Side-chain replacements in a minibinder against ribosomal protein bS6

Target, small ribosomal subunit protein bS6 from Alphaproteobacteria: MALYEHLLIARQDISAQAVDALATHLKTIVEGEGGKVEKQEYWGLRGLAYRIKKNRKGHYVLLNINAPAKAVIELERQLKINEDVLRFLTVKVEAFEVSSNKARRDDRADKPEAENTEELV

Starting binder, 67 residues: QDLKKLKRKVLKSGDPENIVTFLEIYVGYYGNIEDEEEVIKLLKKYNEEKSEDALIELRKILKEIAQ

Computed backbone of the complex, before any changes:
């Protein structure tokens, strides 16, 4: 088991619903290999450095993945052949970035269990 | 999640493909970065011919962007 931050860029002309379906499909792959997607963030339709497969923009999605390496290998294998995927990047990390909410690390006692569902931008 | 915080993790990985892909994403996401045209030329050069000279410059640029 290891932690990964995964950034996915999908082609411009699919709907936000199709982007969400793609992210859900990736979650299923991760879970099928014994992992978990701990966070999903949609970052919006954003620019590209240049045209990629005639796209000037793409849908950016971040996934925080806690999984065995074989889950990431299978995930990337499927992304490489997916026609809706323009780019992806997976980086093994020591810890996920925590929310920068002001209550995060005051001098207070440890906060209760974090609730990832409370914030999605 | 801040794309800038991923910069250091990409550098730590040492994987040249991660460095190139991250810079490509970074330029598109933020836009209007310093020397954007030069960075794009280097990205295309690496993607076309796997130029070691382009990779060296891209790694230097990524380090400068981080701090």
């Amino acid at each position: 088991m290891a932690l990964y931050e995964h950034l996915l860029i999908a082609r411009q002309d699919i709907s936000a619903q199709a982007v969400d379906a793609l992210a859900t499909h990736l979650k299923t792959i991760v879970e099928g290999e014994g992992g978990k997607v701990e966070k999903q963030e949609y970052w919006g339709l954003r620019g590209l450095a240049y045209r990629i497969k005639k796209n000037r923009k793409g849908h950016y999605v971040l996934l925080n993945i806690n999984a065995p390496a074989k889950a990431v290998i299978e995930l990337e294998r499927q992304l490489k052949i997916n026609e809706d995927v323009l780019r992806f990047l997976t980086v093994k990390v020591e810890a996920f970035e925590v929310s920068s909410n002001k209550a995060r690390r005051d001098d207070r006692a440890d906060k209760p269990e974090a609730e990832n569902t409370e914030e999605l931008v | 999640q801040d794309l800038k915080k991923l910069k250091r993790k990409v550098l730590k990985s040492g994987d040249p493909e991660n460095i190139v892909t991250f810079l490509e994403i970074y330029v598109g996401y933020y836009g209007n970065i310093e020397d954007e045209e030069e960075v794009i030329k280097l990205l295309k050069k690496y993607n076309e011919e796997k130029s070691e000279d382009a990779l060296i410059e891209l790694r230097k640029i990524l380090k400068e962007i981080a701090q």

The site is a face of the target's β-sheet and its adjoining loops. The strands present nonpolar and aromatic side chains, including L7, I9, W43, Y60 and L89. Target A49 and Y50 lie in a loop near R87, while E5 and E97 form an acidic patch. The binder meets this surface with its N-terminal loop and three helices. All structures and changes in binding described here come from a computer model's assessment of predicted interfaces, and none is measured.

Mutant 1. Binder helix 2 receives two replacements, T to W at position 21 and I to Y at position 25. Predicted binding is much weaker than for the starting design, which remains the running best. T21 originally rests on target L89, and I25 fits against target L7, I9 and Y60. The mutant cannot be placed reliably. Two aromatic rings may be too bulky against the sheet, although their effects are not separated.

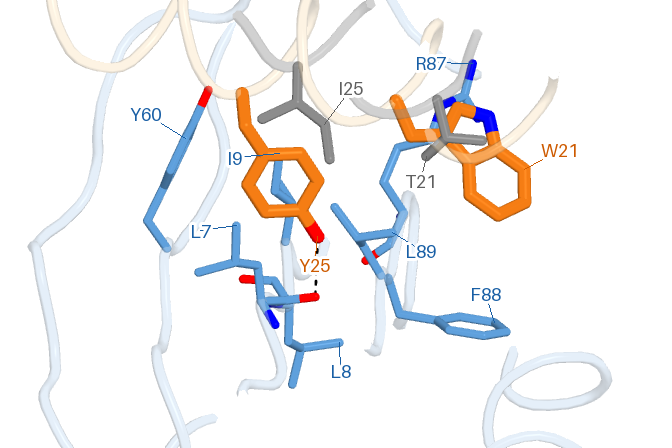
T21W and I25Y near target L7, I9, Y60 and L89, with old side chains in gray, new ones in orange and target residues in blue. These views use one predicted model apiece and draw its polar contacts as dashes; a bond that most other predictions lack is treated as absent in the text.

Mutant 2. The replacements are E to Y at position 24, in helix 2, and K to Y at position 44, in helix 3. Predicted binding is weaker, and neither is kept. E24 forms a salt bridge with target R87 and a hydrogen bond with target Y50. Tyrosine reaches further, touching target I9, L48 and I52 and hydrogen bonding to the Y50 backbone, but cannot supply the negative charge. Position 44 lies against Y50 with either side chain. Binder K9 also loses its salt bridges to target E5 and E97, so the added packing may not repay the lost charge pairs.

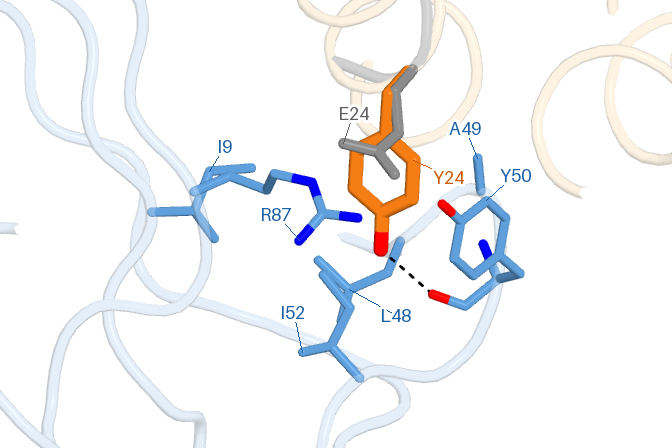
E24Y among target I9, L48, A49, Y50, I52 and R87, with the old binder overlaid on the new pose.

Mutant 3. Y to V at position 29, in helix 2, weakens predicted binding and is discarded. The tyrosine spans target W43, R46 and Y60, whereas valine reaches only Y60. Binder K9 also loses its salt bridge to target E5, and binder T21 leaves target L89. This single replacement suggests that the reach of the aromatic ring matters here.

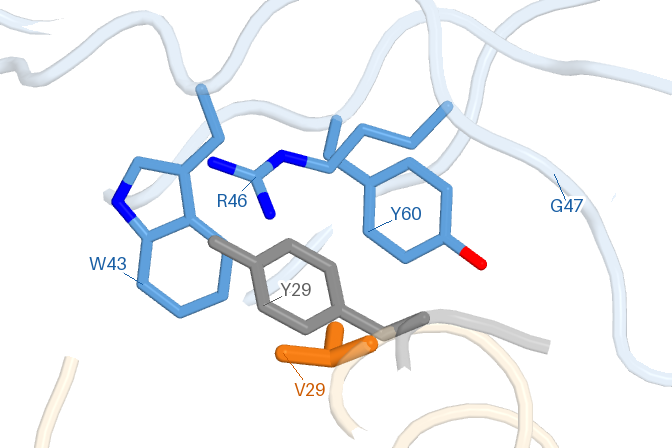
Y29V beside target W43, R46, G47 and Y60.

Mutant 4. L to V at position 43, in helix 3, strengthens predicted binding, and the mutant becomes the running best. Leucine presses against target Y50, while the shorter valine only grazes it. The hydrogen bond from binder N47 to Y50 also disappears. These losses do not explain the gain, though a smaller side chain might let the helix settle more comfortably beside the target loop.

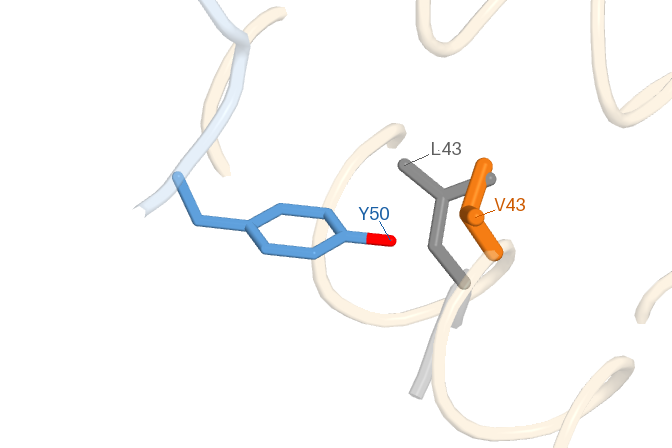
L43V next to target Y50.

Mutant 5. Q to R at position 1, in the N-terminal loop, is combined with L to I at position 6, in helix 1. The pair gives weaker predicted binding than the running best and is dropped. Q1 touches target E41 and W43, but arginine retains only W43 and forms no salt bridge. L6 lies against target E5, whereas isoleucine makes only glancing contact with E5, W43 and L62. Looser packing at either position could be responsible.

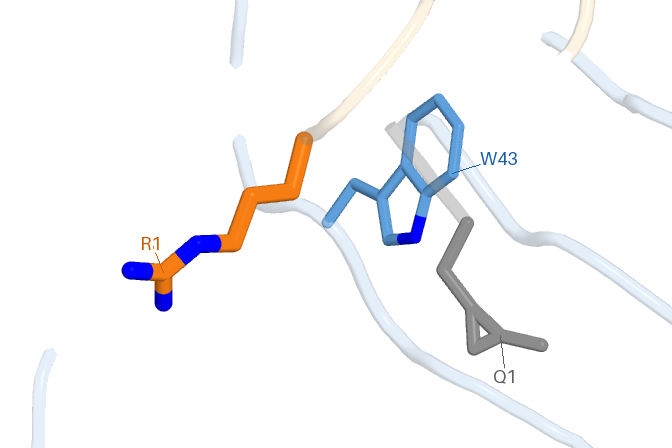
Q1R beside target W43, with the old binder overlaid on the new pose.

Mutant 6. With Q to L at position 1 and Y to W at position 30, in helix 2, predicted binding is far weaker. Neither replacement is retained. Leucine keeps the contact with target W43 but loses E41, and the binder shifts on the target. Position 30 has no consistent target contact with either ring, so any effect of the tryptophan is probably indirect, perhaps through the binder's own packing.

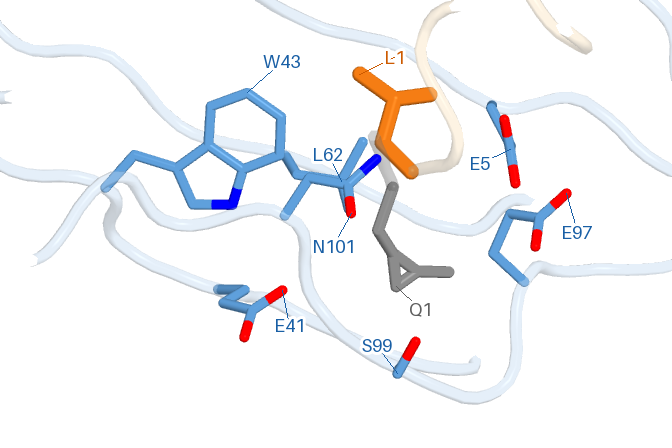
Q1L with target E5, E41, W43, L62 and E97.

Mutant 7. This mutant carries G to Y at position 28, in helix 2, and I to F at position 40, in helix 3. Predicted binding weakens sharply, leaving the running best in place. G28 lies just within reach of target G47, L48, A49 and Y60, and I40 rests on A49 and Y50. No dependable pose emerges for the mutant. Both replacements add bulk beside the same target loop, so crowding is a plausible cause.

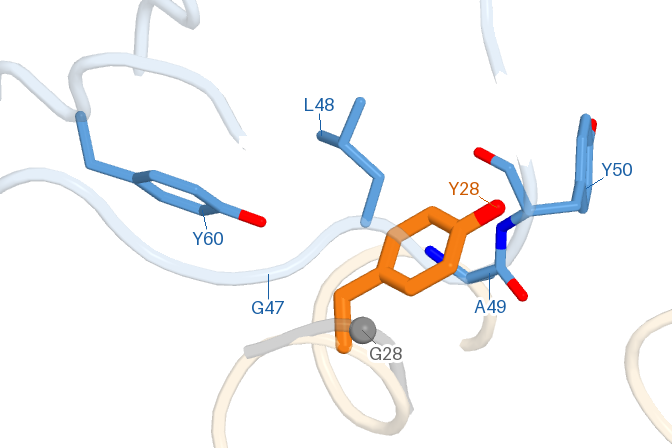
G28Y near target G47, L48, A49, Y50 and Y60, with the mutant overlaid on the earlier pose.

Mutant 8. I to V at position 40 leaves predicted binding about the same and is not adopted. Valine is one carbon smaller but still covers target A49 and Y50, which probably explains the tolerance. A salt bridge between binder K12 and target E94 is lost without evident cost.

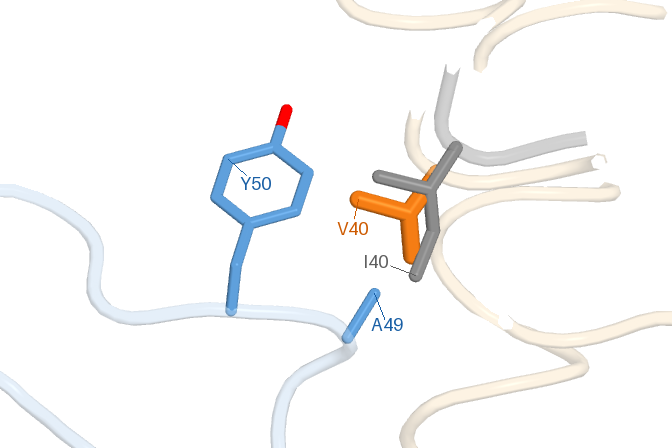
I40V against target A49 and Y50.

Mutant 9. The replacements are Q to W at position 1 and F to R at position 22, in helix 2. Predicted binding is much weaker, and both are discarded. Tryptophan leaves target E41, contacts L7, W43 and L89, and makes a backbone hydrogen bond to N101. Arginine touches target L89 as phenylalanine does, but brings a charge to a nonpolar surface. The pose shifts, separating binder L3 from target W43 and binder L6 and K9 from target E5. The new contacts thus appear to come at the expense of existing ones.

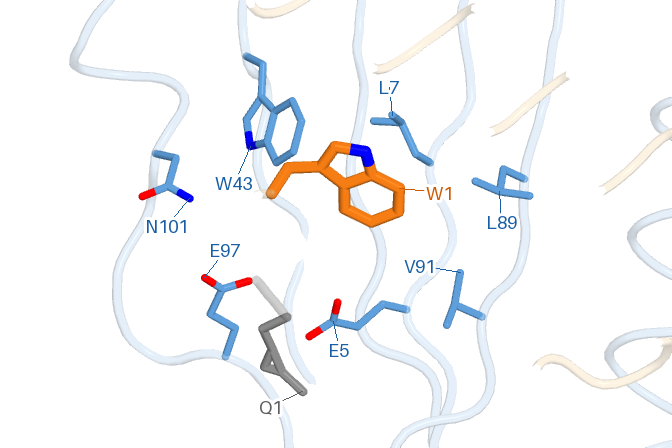
Q1W near target L7, W43, L89 and N101, with the old binder overlaid on the new pose.

Mutant 10. L to M at position 6 is paired with N to R at position 47, in helix 3. Predicted binding is stronger, and both pass into the new running best. In place of leucine's packing on target E5, the flexible methionine lightly touches E5, W43, L89 and V91. N47 only brushes target Y50, while arginine sits near target R87, a normally unfavorable pairing of like charges. The contacts offer no clear explanation, and neither replacement can be credited alone.

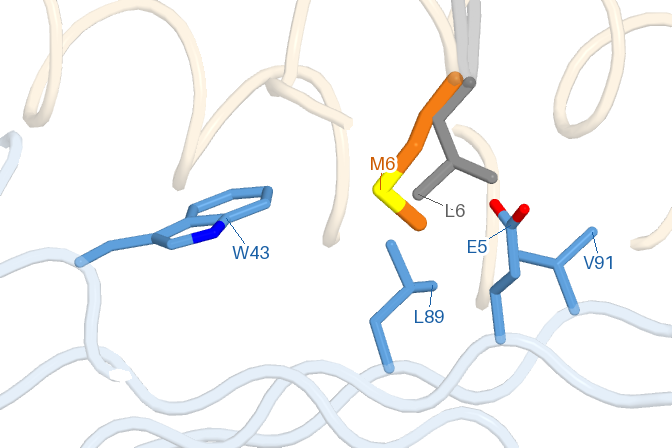
L6M near target E5, W43, L89 and V91.

Mutant 11. Q to H at position 1 and E to A at position 48, in helix 3, together make little difference to predicted binding and are not kept. In the running best, Q1 now hydrogen bonds to target K39. Histidine instead lies against target E41 and W43, possibly an even exchange. Neither side chain at position 48 makes lasting contact with the target.

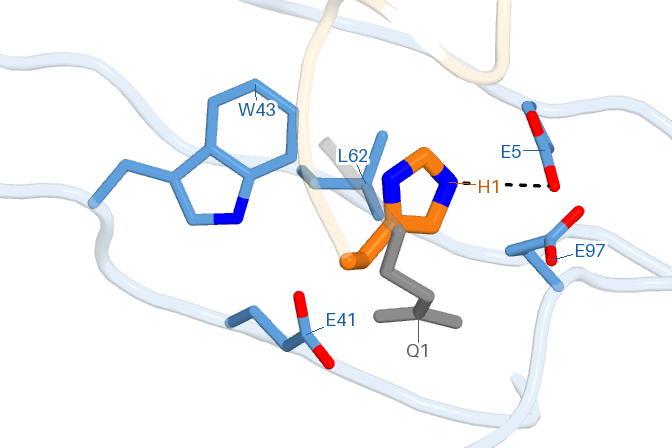
Q1H near target E41 and W43, with the old binder overlaid on the new pose.

Mutant 12. Q to H at position 1 is combined with D to N at position 2, also in the N-terminal loop. Predicted binding is essentially unchanged, as is the running best. Histidine again trades the hydrogen bond to target K39 for contact with W43. Position 2 skims W43 whether charged or neutral.

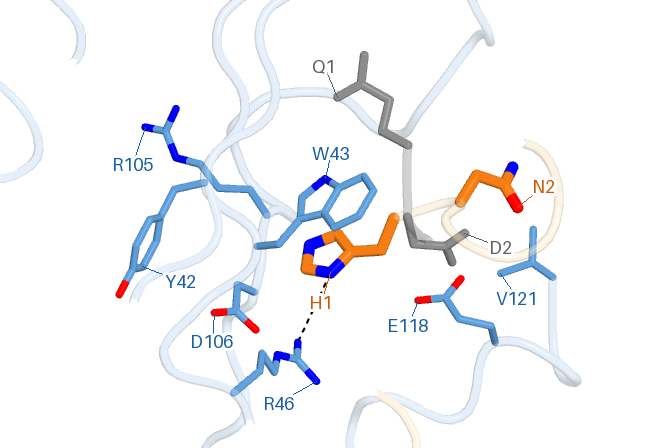
Q1H and D2N near target Y42, W43 and R46.

Mutant 13. On its own, D to N at position 2 has no appreciable effect on predicted binding and is set aside. Asparagine packs against target W43, which aspartate hardly reaches. Neither this closer contact nor the loss of charge seems to count for much.

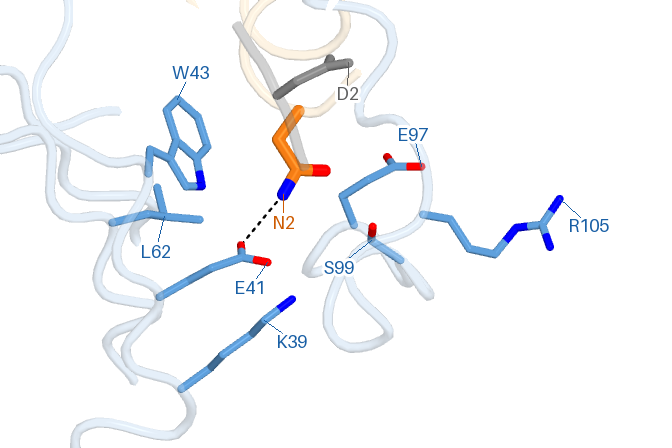
D2N with target K39, E41 and W43.

Mutant 14. Q to H at position 1 is joined by K to P at position 5, in helix 1. Predicted binding is stronger, and this mutant becomes the running best. Histidine gives up target K39 and lies against W43 and N101. Proline, like lysine, contacts target E97. Proline is often tolerated near the start of a helix and may steady the adjoining loop. The neutral results with histidine in mutants 11 and 12 point toward the proline or the combination, but proline is not tested alone.

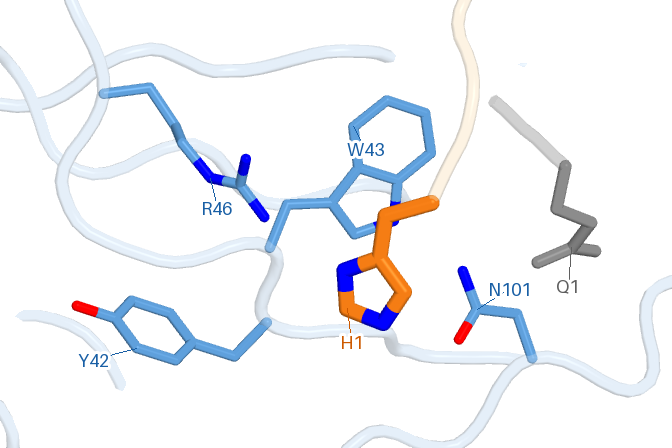
Q1H near target Y42, W43, R46 and N101, with the old binder overlaid on the new pose.

Mutant 15. L to P at position 3, in the N-terminal loop, and E to K at position 24 greatly weaken predicted binding and are dropped. In the running best, L3 rests on target W43, and E24 engages target Y50 and R87. The mutant has no reliable placement. Lysine would put a positive charge near both target R87 and binder R47, and proline may distort the loop at W43. Either could account for the result.

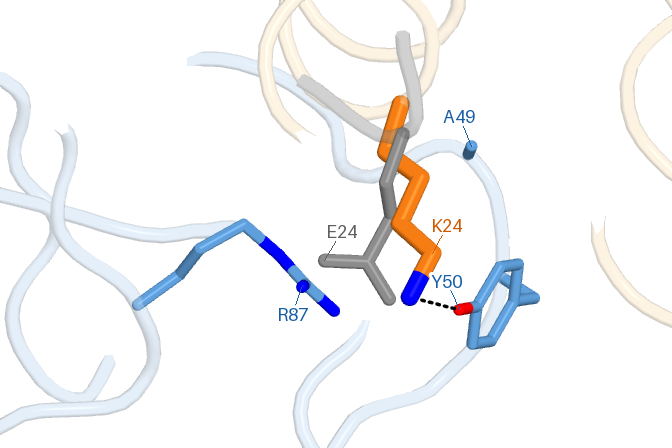
E24K near target A49, Y50 and R87.

Mutant 16. R to Q at position 47 gives predicted binding comparable to the running best, so arginine stays. Glutamine removes the like charge near target R87 and hydrogen bonds to Y50, while binder V10 gains contact with target V91. These apparently favorable changes bring no clear benefit, suggesting that position 47 needs neither the charge nor the hydrogen bond.

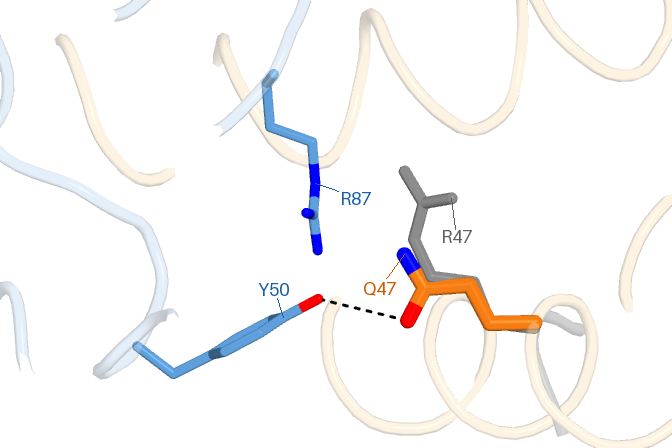
R47Q beside target Y50 and R87.

Mutant 17. The replacements are F to E at position 22 and E to F at position 24. Predicted binding is far weaker, and the running best stands. The exchange removes the ring that covers target L89 and the carboxylate that binds target Y50 and R87, and the model finds no convincing pose. A likely reason is that each new side chain faces a surface suited to the other.

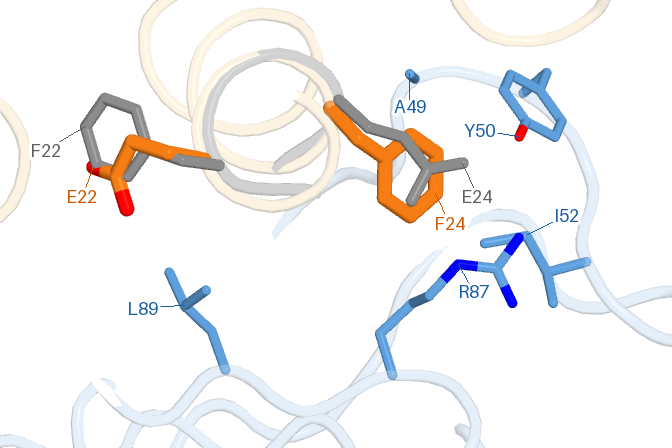
F22E and E24F near target Y50, R87 and L89, with the mutant overlaid on the earlier pose.

Mutant 18. F to Q at position 22 with E to Y at position 24 also makes predicted binding much weaker, and neither is kept. The same two interactions, with target L89 and with Y50 and R87, are at stake, and the binder's placement is again uncertain. Tyrosine at position 24 still allows a pose in mutant 2, which hints that losing F22 adds to the damage, although the surrounding sequences differ.

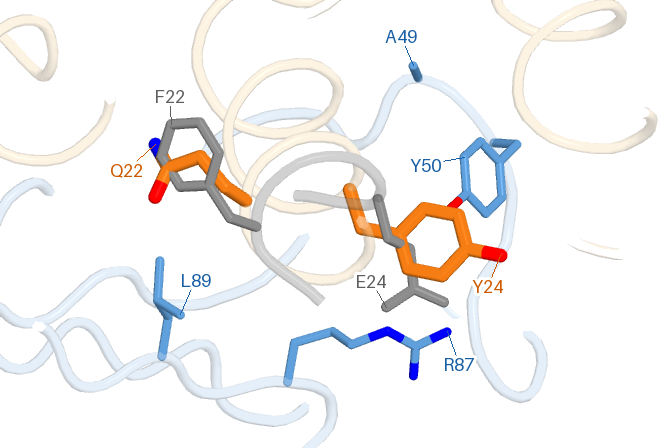
F22Q and E24Y near target A49, Y50, R87 and L89.

Mutant 19. M to V at position 6 is combined with K to D at position 44. Predicted binding weakens markedly, and both are discarded. Methionine lightly touches target E5, L62 and L89, and valine keeps only E5 and L89. K44 lies along target Y50, which the short aspartate scarcely reaches. Binder K9 gains a hydrogen bond to the backbone of target A95, evidently without compensating. Both new residues are also poorer helix formers, which may contribute.

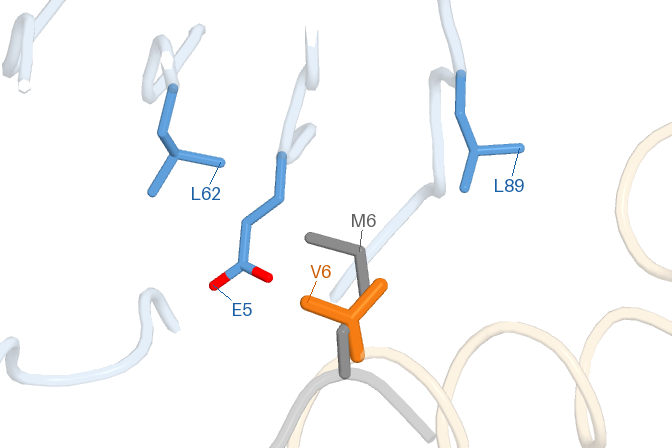
M6V near target E5, L62 and L89.

The overall best is mutant 14, with far stronger predicted binding than the starting design and a confidently modelled interface. It carries Q to H at position 1, K to P at position 5, L to M at position 6, L to V at position 43 and N to R at position 47.

Final binder: HDLKPMKRKVLKSGDPENIVTFLEIYVGYYGNIEDEEEVIKLVKKYREEKSEDALIELRKILKEIAQ

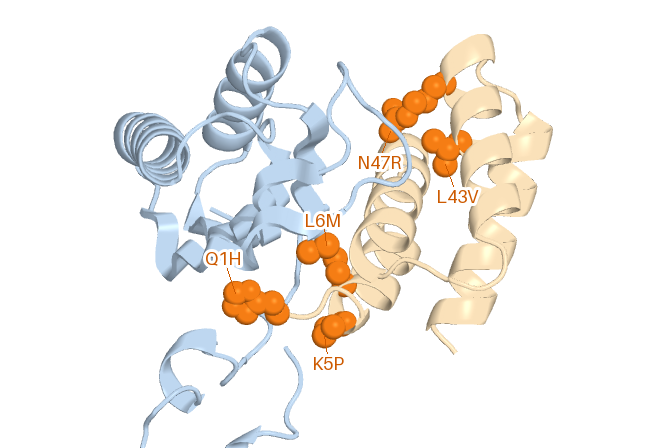
The final complex, with the target in pale blue, the binder in pale orange and side chains that differ from the start as orange spheres.

For this target, the predictions favor a binder whose helix 2 carries the center of the interface. That means a nonpolar F22 on target L89, an aliphatic I25 against L7, I9 and Y60, an acidic E24 facing Y50 and R87, and an aromatic Y29 spanning W43, R46 and Y60. Only Y29 is tested alone, so the other preferences are inferred from paired replacements. At the N-terminal end, the favored design keeps binder L3 on target W43 and binder K9 paired with target E5 and E97, alongside H1, P5 and M6. Around target Y50, the predictions favor valine over leucine at binder position 43, accept isoleucine or valine at 40 and arginine or glutamine at 47, and are consistent with keeping a long side chain at 44.

The predictions argue against shortening Y29 and, less directly, against bulky rings at binder positions 21, 25, 28 and 40, polar residues at 22, loss of the acid at 24, and β-branched residues at 6. Added contacts alone are a poor guide to predicted binding, especially when they displace existing charge pairs or shift the pose.